Scientist: What is the target?

Colleague: A pentatricopeptide-repeat protein from cassava, Manihot esculenta, possibly just one domain. The site spans helices and their connecting loops, and includes several acidic residues.

Scientist: The target sequence is MEESQLKPDLVTYSILINGMCKAGKINDAKELFSSLFENGLQPDVYVYSTIMKGLCQQGLMDEAYKVFKDMEKVGCLPNNCCYNIIIQGFLKHEDLPKASELIIEMVDKGFSADAATTELVVHLSLNNDLILRLLKVLARI

The starting antibody Fv is VH: EVQLQQSGAELVKPGASVKLSCTASGFTFTSKPIHWVKQRPEQGLEWIGRINPKSGYTKYDPKFQGKATITADTSSNTAYLQLSSLTSEDTAVYYCARLSSGYYWGQGTTLTVSS VL: DIVLTQSQKFMSTSVGDRVSVTCKASQNINFALAWYQQKPGQSPKALIYSADSRHSGVPDRFTGSGSGTDFTLTISNVQSEDLAEYFCQQLSQYPFTFGGGTKLEIK

Numbering runs sequentially along each chain. How do we judge changes?

Colleague: Each design is compared with the reference, the best so far. All structures and binding effects come from prediction, not laboratory measurement.

Scientist: Does heavy K32Q+P33Y+Y57R sacrifice binding strength?

Colleague: Yes, predicted strength falls sharply. Heavy K32 forms a salt bridge with target E94, and heavy P33 rests against it. Heavy Y57 touches target M61, H93 and D95, hydrogen-bonding to the last. The variant has no reliable pose, so its contacts are unknown, and no single change can be blamed.

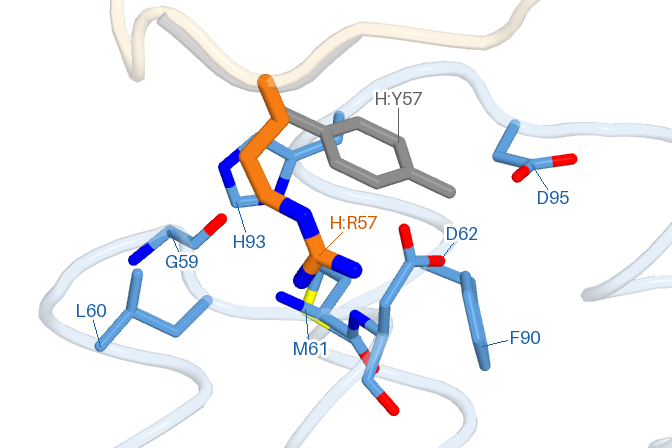
Heavy Y57R is overlaid near target M61, H93 and D95, with the old side chain gray, the new orange and the target blue. Here and below, any dashes link polar atoms that lie close in one sampled model; the text follows the consensus of the predictions, so the two can differ.

Scientist: What consequence does heavy S55W have?

Colleague: Modelled binding becomes much weaker. This CDR-H2 serine hydrogen-bonds to target H93 and lies against it. Tryptophan yields no dependable pose, plausibly because its large ring lacks room.

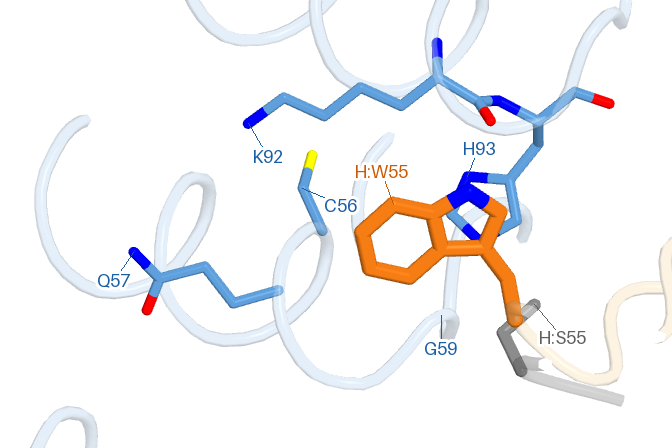
Heavy S55W is overlaid near target Q57, G59 and H93.

Scientist: With heavy S55I+S101G and light S50R, would binding suffer?

Colleague: Yes, severely, in the prediction. Isoleucine cannot make serine's hydrogen bond to target H93. Heavy S101 bonds to target N127's backbone, while light S50 only grazes target D129 and L130. With no settled pose, their effects are inseparable.

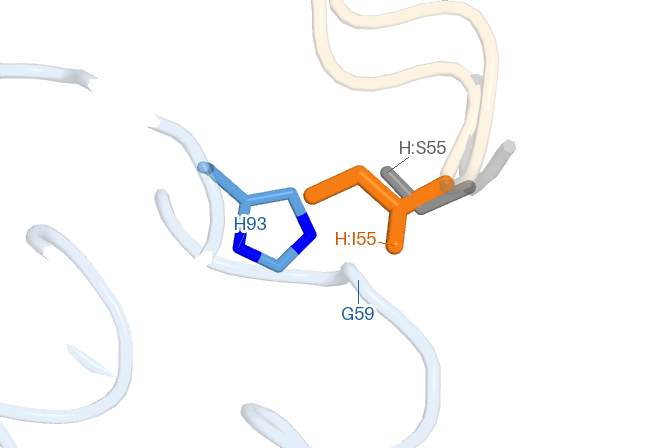
Heavy S55I is overlaid near target G59 and H93.

Scientist: Is heavy S55H plus light D52G an upgrade?

Colleague: No, a large predicted downgrade, with no trustworthy pose. Light D52 has no steady target contact, so I suspect histidine's bulk beside target H93, though it isn't isolated.

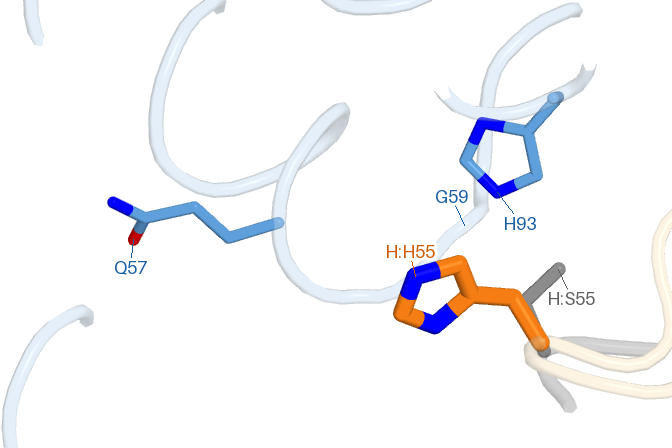
Heavy S55H is overlaid near target Q57, G59 and H93.

Scientist: Does heavy S55G plus light N30Q sacrifice strength?

Colleague: No, predicted strength improves, and this becomes the reference. Glycine gives up the bond to target H93 and skims target Q58, G59 and L60. Heavy K54 gains a hydrogen bond to target Q57's backbone and contact with Q58, while heavy Y57 trades target H93 for D62. Light 30, previously without steady contact, now meets target R133. Removing a side chain may let CDR-H2 settle differently, but either change could be responsible.

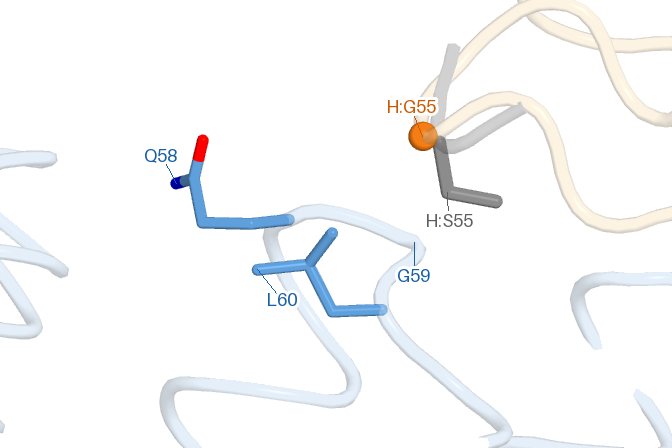
Heavy S55G appears near target Q58, G59 and L60, with the old binder overlaid on the new pose.

Scientist: What does heavy N52H do to binding?

Colleague: Computed binding becomes stronger, so it carries forward. Both residues lie against target H93, but histidine's ring may offer a broader surface. Elsewhere, heavy Y103 gains a hydrogen bond to target D129, and heavy K54 loses its packing against target Q58.

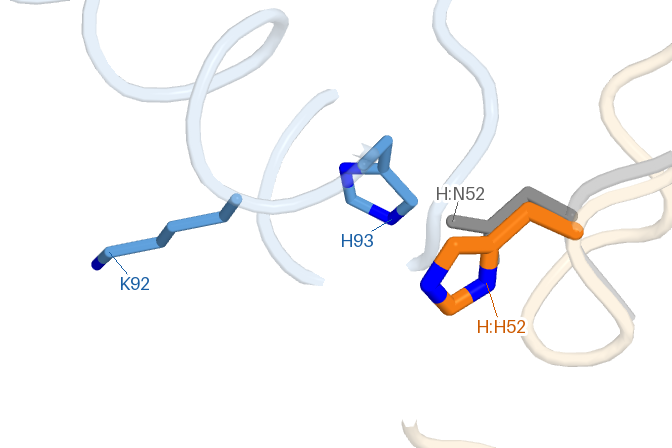
Heavy N52H appears beside target K92 and H93.

Scientist: If light F31Y were made, would binding suffer?

Colleague: No, it is expected to hold roughly steady, and the reference stays. The CDR-L1 ring shifts from target L132 to R133, with no apparent benefit from the added hydroxyl.

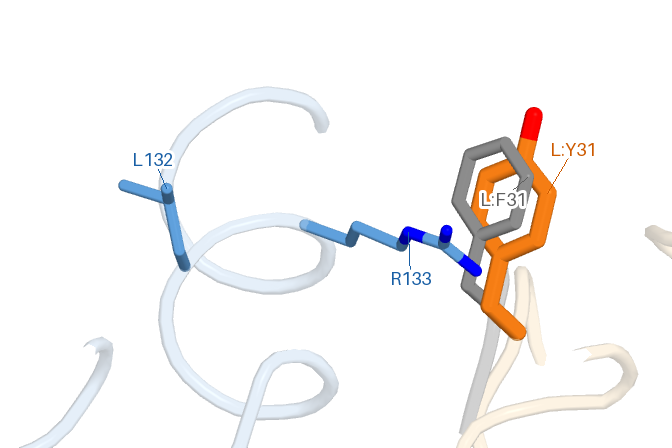
Light F31Y appears beside target L132 and R133.

Scientist: Is heavy Y57W+L99F with light Y94R an upgrade?

Colleague: No, a steep predicted downgrade, without a credible pose. Both tyrosines hydrogen-bond to target D95. Heavy Y57 also nestles against target M61, D62 and F90, and light Y94 against P97, whereas heavy L99 merely brushes target D129. Losing both hydroxyls is a plausible cause.

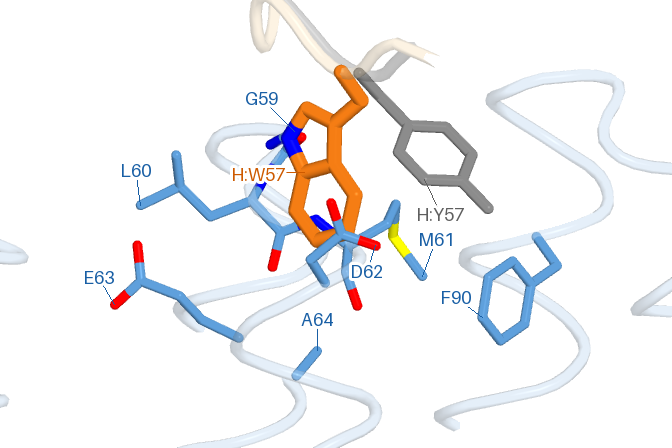
Heavy Y57W is overlaid near target M61, D62 and F90.

Scientist: Does heavy P33K with light F31Y+S92T cost strength?

Colleague: Yes, modelled strength drops greatly, and the pose is unresolved. Heavy P33 sits against target E94, light F31 against L132, and light S92 scarcely reaches P97, L130 and R133. Since light F31Y alone is neutral, suspicion falls on the others. Lysine may be too long here despite its complementary charge.

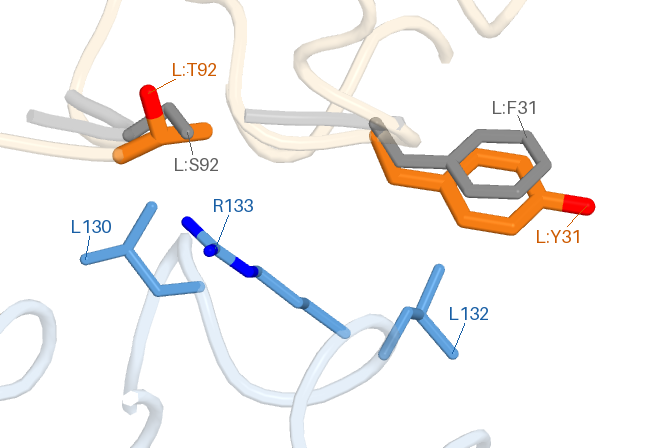
Light F31Y+S92T is overlaid near target L130, L132 and R133.

Scientist: What follows from heavy P33A+K54N with light S50N?

Colleague: Predicted binding becomes stronger, making this the reference. Heavy A33 hydrogen-bonds to target E94 through its backbone, which has the NH that proline lacks. Heavy 54, by now making only glancing contacts, bonds as asparagine to target H93 and Q57's backbone. Light 50 goes from grazing target N128 and D129 to bonding S125's backbone.

Together these seem to outweigh three losses: heavy K32's salt bridge, heavy Y103's bond to target D129, and light Q30's contact with target R133.

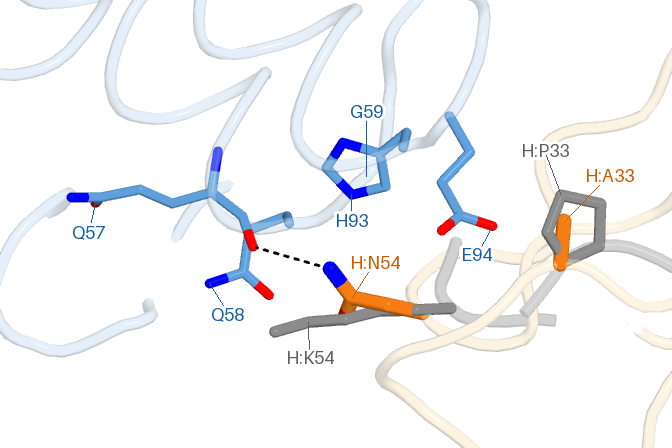
Heavy K54N+P33A appears beside target Q57, H93 and E94.

Scientist: Would binding suffer with light Y94R alone?

Colleague: Yes, the predicted loss is large. This CDR-L3 tyrosine hydrogen-bonds to target D95 and packs against D95 and P97. Arginine could pair with aspartate, yet gives no convincing pose, suggesting that the ring's fit matters more than charge.

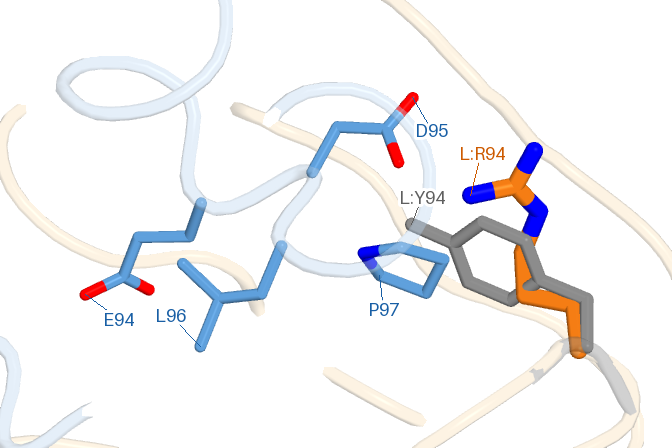
Light Y94R is overlaid near target E94, D95 and P97.

Scientist: Is light Q30S an upgrade?

Colleague: No, more of a predicted sidegrade, so glutamine stays. Light Q30 now touches target D129, and serine does too, so length seems unimportant here.

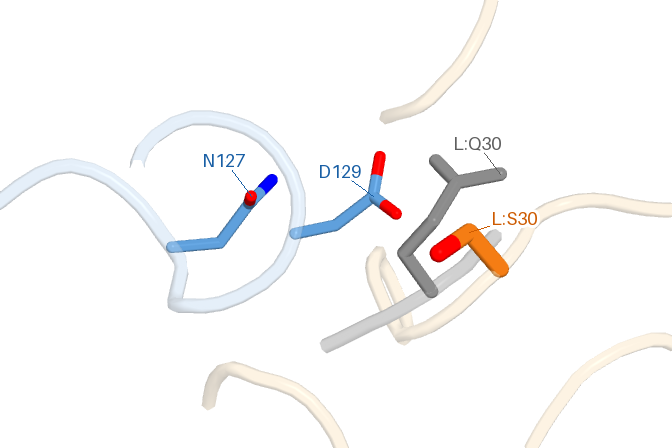
Light Q30S appears beside target N127 and D129.

Scientist: Does heavy G55R+S100D sacrifice strength?

Colleague: Yes, computed strength plunges, with no reliable pose. Arginine adds bulk where glycine skims target Q58 and G59. Heavy S100, in CDR-H3, hydrogen-bonds to target E94, which would probably repel aspartate. Either could explain it.

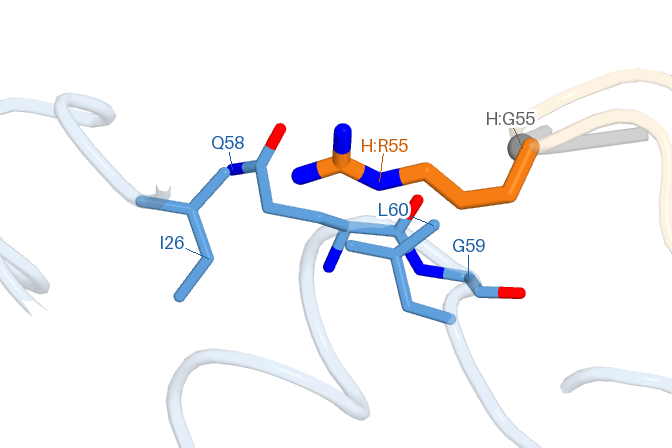
Heavy G55R is overlaid near target Q58, G59 and L60.

Scientist: What consequence does heavy S31Y+K59Y with light Y94T have?

Colleague: Predicted binding becomes far weaker, and the pose is uncertain. Heavy S31 and K59 only brush target E94 and D95, respectively. Threonine probably cannot span target D95 and P97 as light Y94 does, though the two new tyrosines may also interfere.

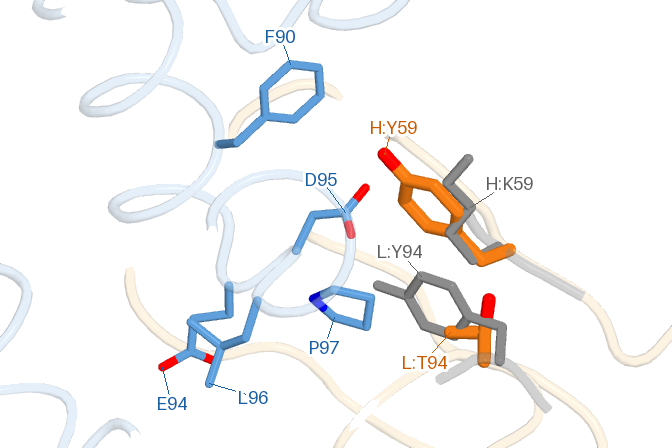
Light Y94T and heavy K59Y are overlaid near target E94, D95 and P97.

Scientist: If heavy R50S were made, would binding suffer?

Colleague: Yes, greatly, by prediction. Arginine hydrogen-bonds to the backbone of target H93 and E94. Serine, which leaves no dependable pose, is presumably too short to reach.

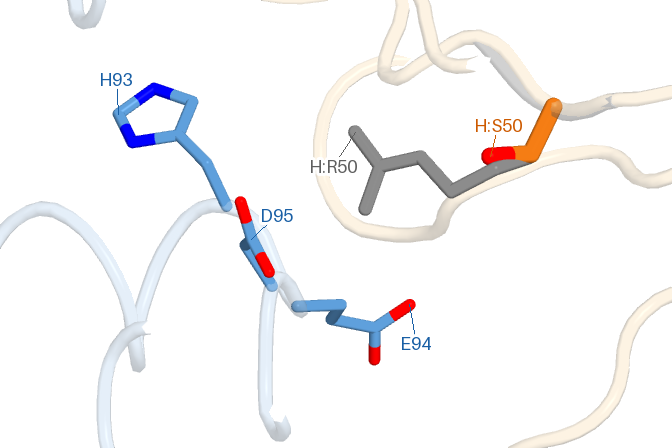
Heavy R50S is overlaid near target H93, E94 and D95.

Scientist: Which design is best overall?

Colleague: The one carrying heavy P33A+N52H+K54N+S55G and light N30Q+S50N. Its predicted binding is far better than the start's, and its interface is confidently modelled: VH: EVQLQQSGAELVKPGASVKLSCTASGFTFTSKAIHWVKQRPEQGLEWIGRIHPNGGYTKYDPKFQGKATITADTSSNTAYLQLSSLTSEDTAVYYCARLSSGYYWGQGTTLTVSS VL: DIVLTQSQKFMSTSVGDRVSVTCKASQNIQFALAWYQQKPGQSPKALIYNADSRHSGVPDRFTGSGSGTDFTLTISNVQSEDLAEYFCQQLSQYPFTFGGGTKLEIK

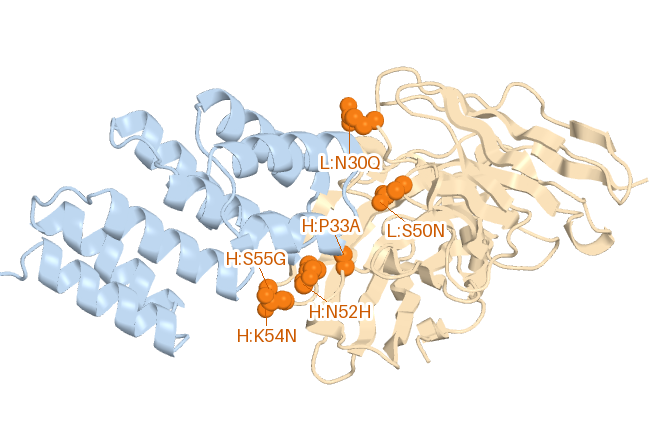
The whole final complex shows the target pale blue, the binder pale orange and the changed side chains as orange spheres.

Scientist: So what does this target want?

Colleague: The predictions favor hydrogen bonds and snug rings around target H93, E94 and D95. Keep heavy R50's long reach to that backbone, and tyrosines at heavy 57 and light 94 for D95, with light F96 against target P97. Heavy H52 covers target H93 and bonds to K92's backbone. Target E94 takes hydrogen bonds from heavy S100 and heavy A33's backbone, while asparagines at heavy 54 and light 50 reach target backbone atoms. Light 30 and 31 tolerate the modest changes tried.

The predictions favor keeping heavy 55 tiny, and argue against shortening heavy R50 or trading light Y94's ring for positive charge. Less certainly, since these changes come only in combinations, avoid bulk at heavy 33 and an acid at heavy 100.